# Shaping a nanobody to a pyridoxal phosphate homeostasis protein

How can a binder grip a surface crowded with charged and polar groups that water already satisfies? It must replace that water with hydrogen bonds, salt bridges or closely fitting side chains. This is the problem posed by our target, the pyridoxal phosphate homeostasis protein of an Elusimicrobiota bacterium. Every structure and outcome here is a computed prediction, untested by experiment.

Target sequence: MVLERLSEIQRRIEQAAQRCDRDPSKVELMAVVKYAATEDVRTLLRSGRLRFCAESRVQDAQRRRAELGEDAGKASWRFIGHLQTNKARAAAELFDSIDSVDSLKLARALDKQLADAGAQKKVLLQVKLSSRETQSGILPEELDAFKAALRETPRLKPCGMMAILPMIEPVEAVRPFCKEFKKIFDRHFPEDSIPERFLSAGMSRDYEIAVEEGANLLRIGTALFEG

Starting nanobody: QVQLVESGGGLVQAGGSLRLSCGASGTGFVIFYMGWYRQASGKQRELVASIRSYGSTNYADSVKGRFTISRDNAKNTVYLQMNSLKPEDTAVYYCKALALQGPTSAYYWGQGTQVTVSS

This is the structural model for those sequences.
């Protein structure tokens, strides 16, 4: 049952936060729905227990929105996948936040579409924590310049950072990456610098470690929908 | 817009009890979090107790065992049962909610209700 799995994950998040003297109410679980049955997503939405749902592909989000109807409005939707600039308009229309902004080309494309619509959009900056060449994200040493360039995209409202933790064994080995990400985050989004800031890290295998090291927006799919 | 209205404050003797209520009104909203904060004169606003829509609670150390937060989801109302009150509990008590109405979520605050505990 998806609600039982949700409750167990929420209990583990609470325990992880308590181990580190963190307020568990400040940690958000975001349901990654890309392979979930629509009726399981509807059950989660109707429960009122989750603030956020996430999609990775614009086309899938369009289809899901149509299937869910009015129930889709019972959570805020965030985009976490790679966003091609030619899909910037559709993404801006469908999502409350784009959590995967990793290039100025994309930022400018989004800002242009928002200007045409007279709108603004929350974003997270995707940071590359690993030296692997295939991982997307802004290099940490480029963040100062990237943020400065965003002054030219005033319709984007940066609200924090997202990173994909490396898939390494044992899972405890991700902890240094979480610590480094927290350090980068605190430098660029200091406490109280904006009303609500997000440090998005942690997925089904490693979310407890991410919570212990300061993450507050977790991207959970498999553990929620597959058991 | 979501509006939060507190009630139940007042003057009480040390050792006494009060029950605060905070009702959320408006249309078309989902509440994910409700909580009580307090601000004593000359002090910063501090968390007293909070509750998530799924029942998980958090309490400040100074009130554990004396205060109980509870929630009636059908009425969009949160309660704070305050027992064994001390003069140090004197403050304005504010309700806070995290709610989704339309496309965005935001934090909302009530106007506050005064609690005064006499020695």
């Amino acid at each position: 049952m998806v609600l039982e799995r949700l409750s167990e994950i929420q209990r583990r998040i609470e325990q992880a936060a308590q181990r580190c003297d963190r307020d568990p109410s400040k940690v958000e679980l975001m349901a990654v729905v890309k392979y979930a049955a629509t009726e399981d997503v509807r059950t989660l939405l109707r429960s009122g227990r989750l603030r956020f749902c996430a999609e990775s592909r614009v086309q899938d989000a369009q289809r899901r929105r149509a299937e869910l109807g009015e129930d889709a409005g019972k959570a805020s939707w965030r985009f976490i996948g790679h966003l091609q600039t030619n899909k910037a308009r559709a993404a801006a229309e469908l999502f409350d936040s784009i959590d995967s902004v990793d290039s100025l080309k994309l930022a400018r494309a989004l800002d242009k579409q928002l200007a045409d619509a007279g709108a603004q959009k929350k974003v997270l900056l995707q940071v590359k924590l690993s030296s692997r060449e295939t991982q997307s994200g802004i290099l940490p040493e480029e963040l100062d310049a990237f943020k400065a360039a965003l002054r030219e995209t005033p319709r984007l409202k940066p609200c924090g950072m997202m990173a994909i933790l490396p898939m390494i064994e044992p899972v405890e080995a991700v902890r240094p990456f979480c610590k480094e990400f927290k350090k980068i985050f605190d430098r660029h989004f200091p406490e109280d610098s904006i009303p609500e800031r997000f440090l998005s890290a942690g997925m089904s295998r490693d979310y407890e470690i991410a919570v212990e090291e300061g993450a507050n927006l977790l991207r959970i799919g498999t553990a929620l929908f597959e058991g | 817009q979501v509006q939060l209205v507190e009630s139940g404050g007042g003057l009480v003797q040390a050792g006494g009890s009060l029950r605060l209520s905070c009702g959320a009104s408006g249309t078309g909203f989902v509440i994910f979090y409700m909580g009580w904060y307090r601000q004593a004169s000359g002090k910063q606003r501090e968390l007293v107790a909070s509750i998530r829509s799924y029942g998980s609670t958090n309490y400040a150390d100074s009130v554990k065992g004396r205060f109980t937060i509870s929630r009636d989801n059908a009425k969009n109302t949160v309660y704070l049962q305050m027992n064994s009150l001390k003069p140090e509990d004197t403050a304005v008590y504010y309700c806070k909610a995290l709610a989704l109405q339309g496309p965005t979520s935001a934090y909302y605050w009530g106007q506050g209700t005064q609690v005064t505990v006499s020695s």

Residues are numbered sequentially along each chain, with no antibody scheme. All mutations are in the nanobody's binding loops, CDR1 to CDR3, and each mutant is built on and compared with the best design so far.

## Phe32Ile

Does Phe32Ile damage binding? It does; predicted binding suffers. In CDR1, Phe32 lies against the target's Gly48, Leu50 and Arg51, whereas the mutant cannot be placed reliably. A branched side chain may be a poor substitute for a flat ring here. We keep phenylalanine.

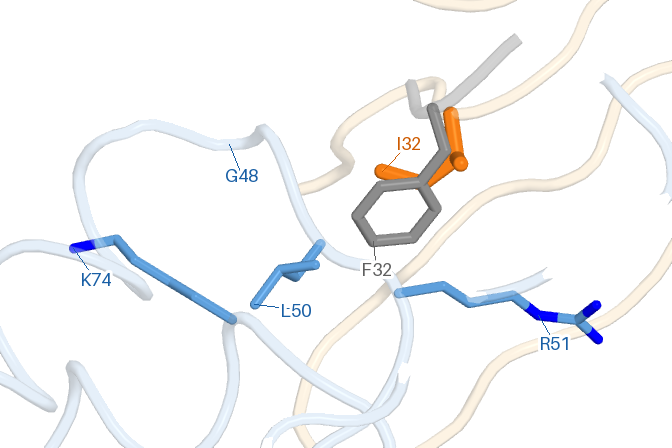
Phe32Ile near Gly48, Leu50, Arg51 and Lys74, with the old side chain gray, the new one orange and target residues blue. Throughout, dashed lines are the polar contacts of just the one model drawn; the text goes by what most predictions agree on, which may be fewer bonds.

## Phe32Trp

Does Phe32Trp improve recognition of the target? No, modelled recognition worsens, and the binding position is again uncertain. Aromatic character alone seems insufficient: the spot probably suits phenylalanine's size and shape. Phe32 stays.

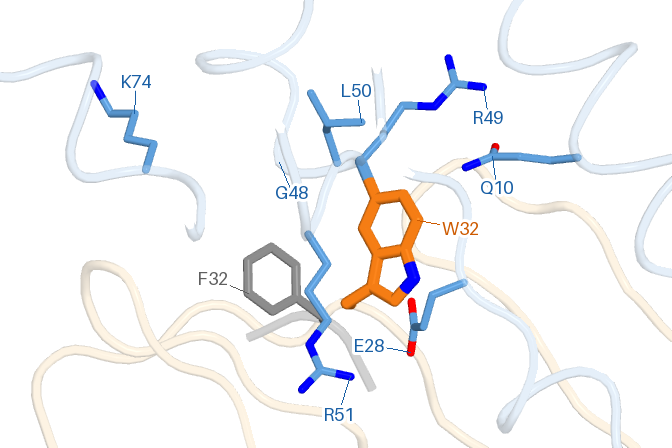
Phe32Trp with target residues including Gly48, Leu50 and Arg51.

## Tyr107Phe

Does Tyr107Phe cost us anything? No; predicted binding holds about level. Either ring only grazes the target's Glu196, so this CDR3 hydroxyl seems to matter little. The binder's Thr104 gains contact with the target's Asp96, but without an overall benefit we retain tyrosine.

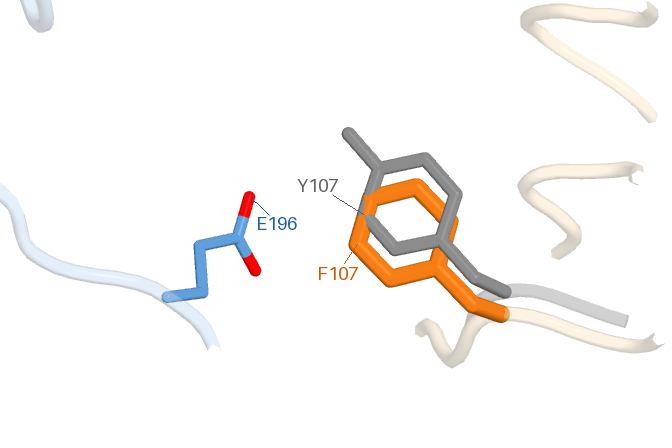
Tyr107Phe beside the target's Glu196.

## Ser53Asn and Ser105Ala

What's the verdict on Ser53Asn with Ser105Ala? Unfavourable, with weaker predicted binding. Ser53 in CDR2 hydrogen-bonds to the backbone of the target's Gly48, and Ser105 in CDR3 to its Arg51. The mutant has no dependable pose. Lengthening one serine or removing the other's hydroxyl could be responsible, and both mutations are dropped.

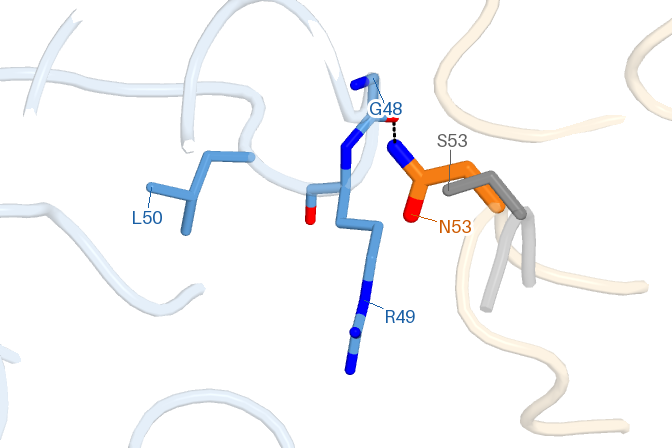
Ser53Asn near the target's Gly48, Arg49 and Leu50.

## Tyr33Arg and Asn58Leu

Is the mutant with Tyr33Arg and Asn58Leu a weaker or stronger partner? Weaker, the prediction says. Tyr33 in CDR1 rests on the target's Ser25, while Asn58 in CDR2 hydrogen-bonds to its Asp23. We add a charge at one site and remove polar groups at the other, but with the resulting pose unresolved we cannot apportion blame. Neither is kept.

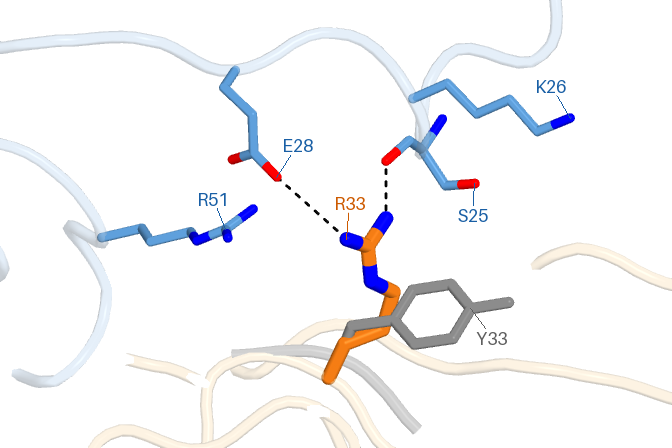
Tyr33Arg near the target's Ser25, Lys26, Glu28 and Arg51.

## Pro103Gly

Does Pro103Gly harm binding? It doesn't; computed binding improves. Both residues merely brush the target's Ser76 and Asp96, so contacts do not explain the gain. Glycine may let CDR3 adopt a shape that proline's ring forbids. We carry it forward.

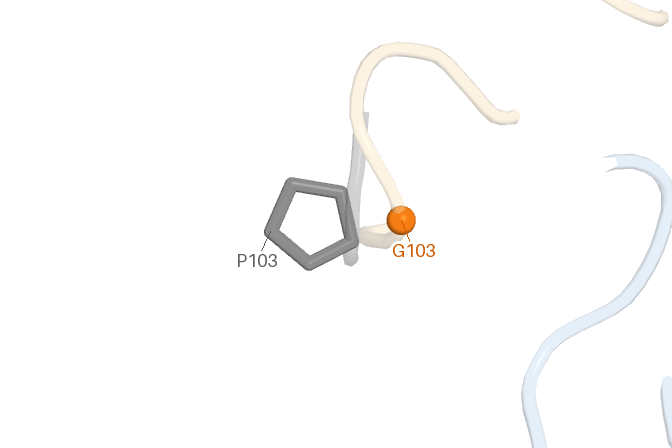
Pro103Gly, with no target residue near enough to be drawn.

## Tyr54Glu and Ser105Gly

Do Tyr54Glu and Ser105Gly improve recognition? No, predicted recognition worsens sharply, leaving no credible pose. Tyr54 in CDR2 had leaned on the target's Gln10 and Arg49, and Ser105 had hydrogen-bonded to its Arg51. Losing the ring, losing the serine hydroxyl or bringing an acid near the target's Glu14 could each hurt. We discard both.

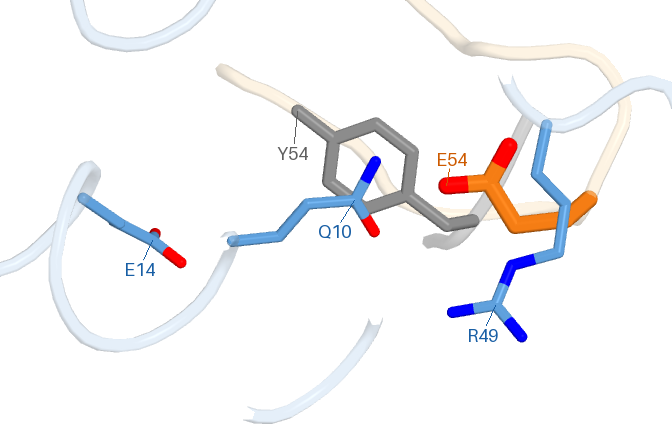
Tyr54Glu near the target's Gln10, Glu14 and Arg49.

## Val30Ile

Is there a price for Val30Ile? No, it gains binding in the prediction and is adopted. Both CDR1 side chains touch the target's Lys74, and isoleucine's extra carbon may cover more of lysine's hydrocarbon stem. Hydrogen bonds also appear elsewhere, from the binder's Tyr54, Gly103 backbone and Thr104 to the target's Glu14, Ser76 and Asp96 respectively. Perhaps the whole nanobody seats better.

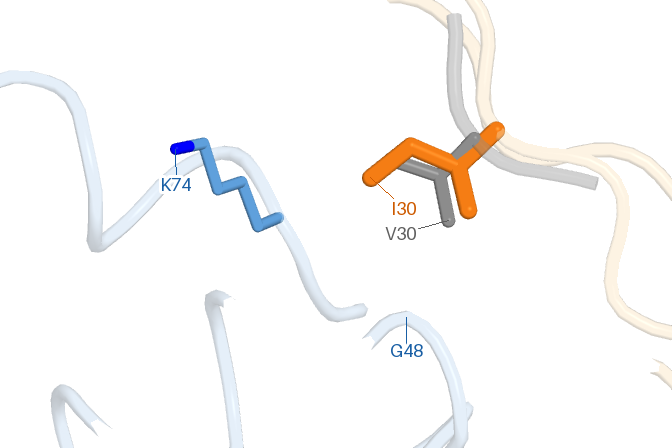
Val30Ile beside the target's Gly48 and Lys74.

## Asn58Phe

How should we judge Asn58Phe? Favourably: modelled binding improves. The hydrogen bond to the target's Asp23 gives way to a ring lying against both Asp23 and Pro24. An exposed hydrogen bond competes with water and often earns little, whereas aromatic rings pair well with proline, which may explain the gain. Phe58 joins the best design so far.

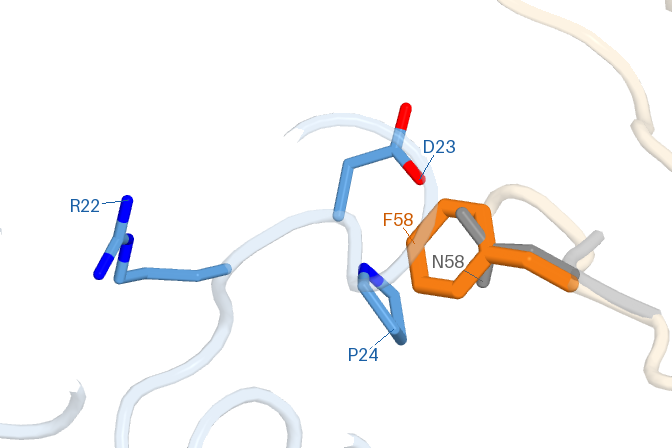
Asn58Phe beside the target's Arg22, Asp23 and Pro24.

## Phe58Ile

Does Phe58Ile make a weaker or stronger partner? Weaker, by prediction. Isoleucine still touches the target's Pro24, but trades Asp23 for Ser25. This suggests that the loop rewards a broad, flat face more than hydrophobicity alone. We keep the ring.

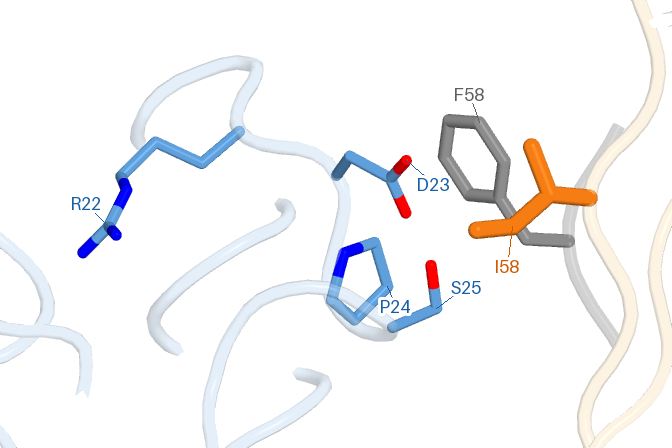
Phe58Ile beside the target's Arg22, Asp23, Pro24 and Ser25.

## Phe32Tyr and Tyr54Phe

Do Phe32Tyr and Tyr54Phe damage binding? They do; predicted binding suffers badly, and no trustworthy pose remains. One hydroxyl is added to the ring against the target's Gly48, Leu50 and Arg51, and another is removed from the ring against its Gln10 and Arg49. Crowding at position 32 would fit the tryptophan result, but the effects cannot be separated. Both are set aside.

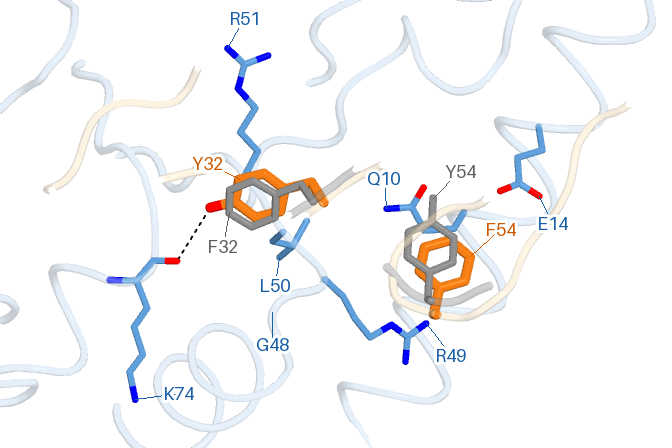
Phe32Tyr and Tyr54Phe with target residues including Gln10, Glu14, Gly48, Arg49, Leu50 and Arg51.

## Leu100Tyr and Gly103Leu

Do Leu100Tyr and Gly103Leu sharpen recognition? No, computed recognition is far worse. In CDR3, Leu100 nestles against the target's Lys74, Ala75 and Ser76, while the Gly103 backbone bonds to Ser76. Enlarging both may overcrowd this patch, although the mutant's pose is too uncertain to tell. Neither goes forward.

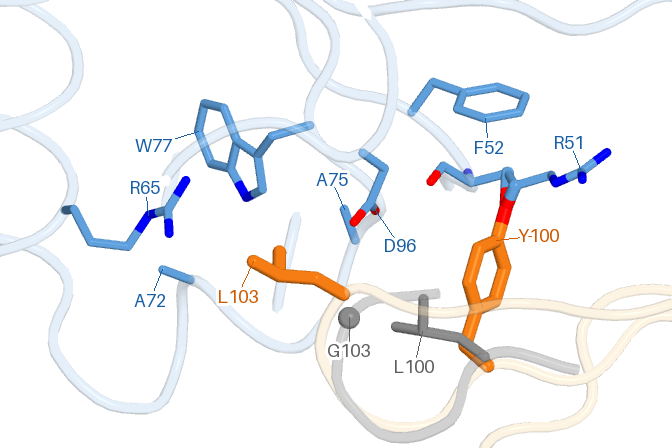
Leu100Tyr and Gly103Leu with target residues including Arg51, Phe52, Ala75 and Asp96.

## Ser50Ile

Does Ser50Ile cost us anything? Yes, a great deal of predicted binding. Ser50 in CDR2 scarcely reaches the target's Asp23 and Ser25. Isoleucine presses on Ser25, but the salt bridge from the binder's Arg52 to the target's Glu28 disappears. The added bulk plausibly disturbs a more valuable interaction than it creates, so serine stays.

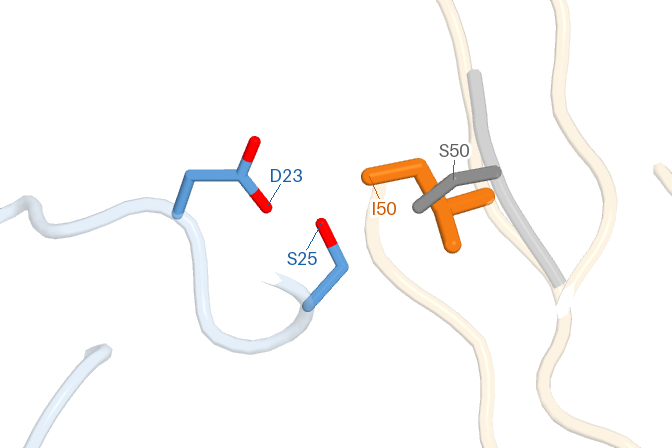
Ser50Ile beside the target's Asp23 and Ser25.

## Gly103Leu

What's the verdict on Gly103Leu alone? Unfavourable, with weaker modelled binding. The backbone hydrogen bond to the target's Ser76 survives, so contacts offer no clear reason. Glycine outperforms both proline and leucine, suggesting a need for flexibility or minimal bulk, and we retain it. The steeper fall when Leu100Tyr is included hints that tyrosine does harm of its own.

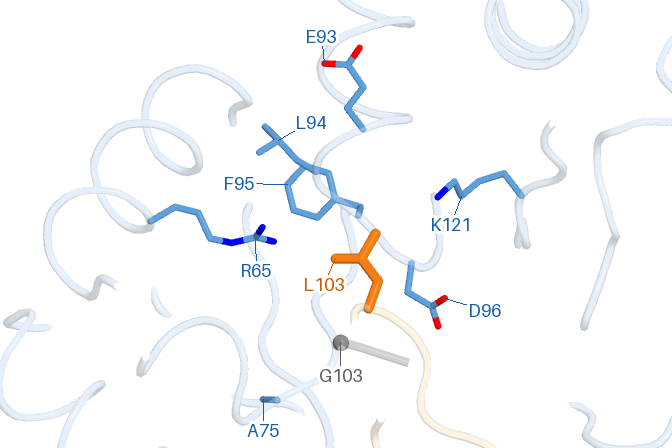
Gly103Leu with target residues including Arg65, Ala75, Leu94 and Asp96.

## Tyr54Trp and Ala106Glu

Do Tyr54Trp and Ala106Glu make a weaker or stronger partner? Stronger, according to the prediction. Trp54 preserves the packing against the target's Gln10 and Arg49 and hydrogen-bonds to its Glu14. In CDR3, Ala106 had no lasting contact, but glutamate forms a salt bridge with the target's Lys122. Nearby, the binder's Thr104 settles against the target's Asp96, and the Ser105 backbone bonds to its Arg51. Either mutation could supply the gain, and both are kept.

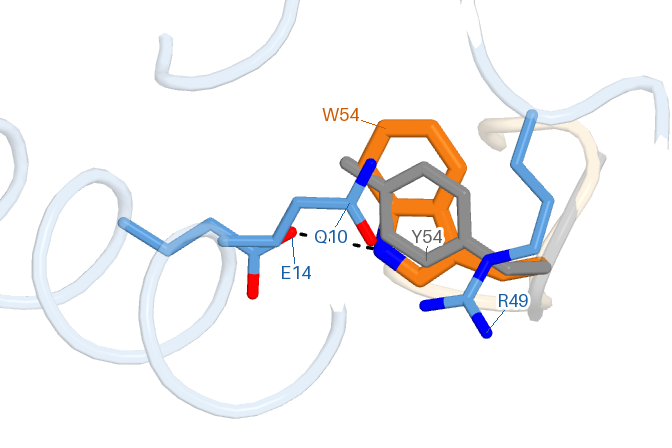
Tyr54Trp near the target's Gln10, Glu14 and Arg49.

## Tyr33Leu

Does Tyr33Leu impair binding? It doesn't; predicted binding improves, and we adopt it. Leucine still rests on the target's Ser25, while the binder's Arg52 shifts its hydrogen bond from the backbone of Ser25 to that of Pro24. The smaller side chain may give that arginine room. The binder's Glu106 loses its salt bridge to Lys122, so that pairing appears dispensable.

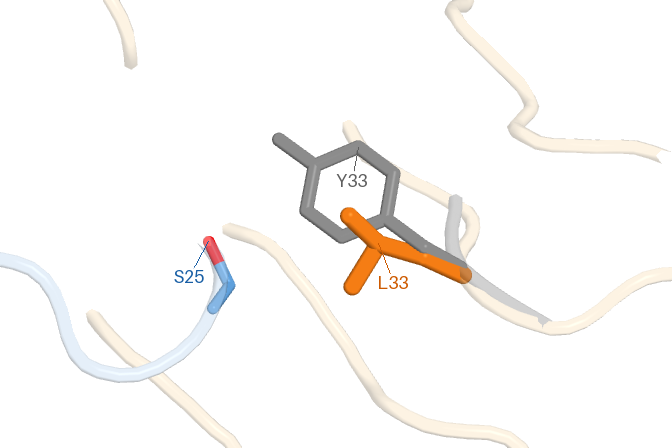
Tyr33Leu beside the target's Ser25.

## Trp54Gln

Does Trp54Gln improve recognition? No, modelled recognition worsens greatly. Glutamine hydrogen-bonds to the target's Gln10 and still touches its Arg49, but no longer packs against Gln10, and the binder's Arg52 loses its bond to the target's Pro24 backbone. A new hydrogen bond apparently cannot replace a broad aromatic surface here. Tryptophan stays.

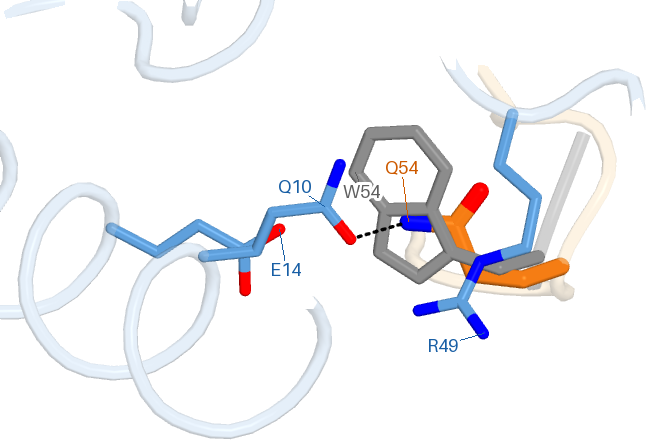
Trp54Gln near the target's Gln10, Glu14 and Arg49.

## What the target asks of a binder

The best design overall combines Val30Ile, Tyr33Leu, Tyr54Trp, Asn58Phe, Pro103Gly and Ala106Glu. It is predicted to bind far better than the starting nanobody, with a confidently modelled interface.

Final nanobody: QVQLVESGGGLVQAGGSLRLSCGASGTGFIIFLMGWYRQASGKQRELVASIRSWGSTFYADSVKGRFTISRDNAKNTVYLQMNSLKPEDTAVYYCKALALQGGTSEYYWGQGTQVTVSS

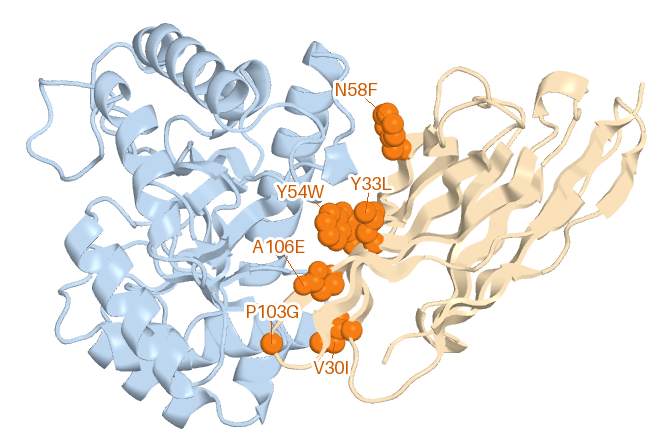
The final complex, with the target pale blue, the binder pale orange and side chains that differ from the start as orange spheres.

The predictions favour aromatic faces at three binder positions: Phe32 against the target's Gly48, Leu50 and Arg51, Trp54 against Gln10 and Arg49, and Phe58 against Asp23 and Pro24. Aliphatic side chains fill in around them, with Ile30 on the target's Lys74, Leu33 on Ser25, Leu98 on Arg51 and Leu100 along Lys74 to Ser76.

The favoured design also retains a polar network. The binder's Arg52 pairs with the target's Glu28, Ser53 bonds to the Gly48 backbone, Ser56 to Glu14, Thr104 to Asp96, and Ser105 to Arg51 and Ser76. These roles are inferred largely from structure, since none of these binder residues is mutated alone.

What should we avoid? The predictions argue against adding bulk at binder positions 50 and 103, where serine and glycine do best, against replacing Phe32, and against giving up the rings at 54 and 58. Polar as this surface is, they favour well-fitted packing that leaves the Arg52 salt bridge undisturbed.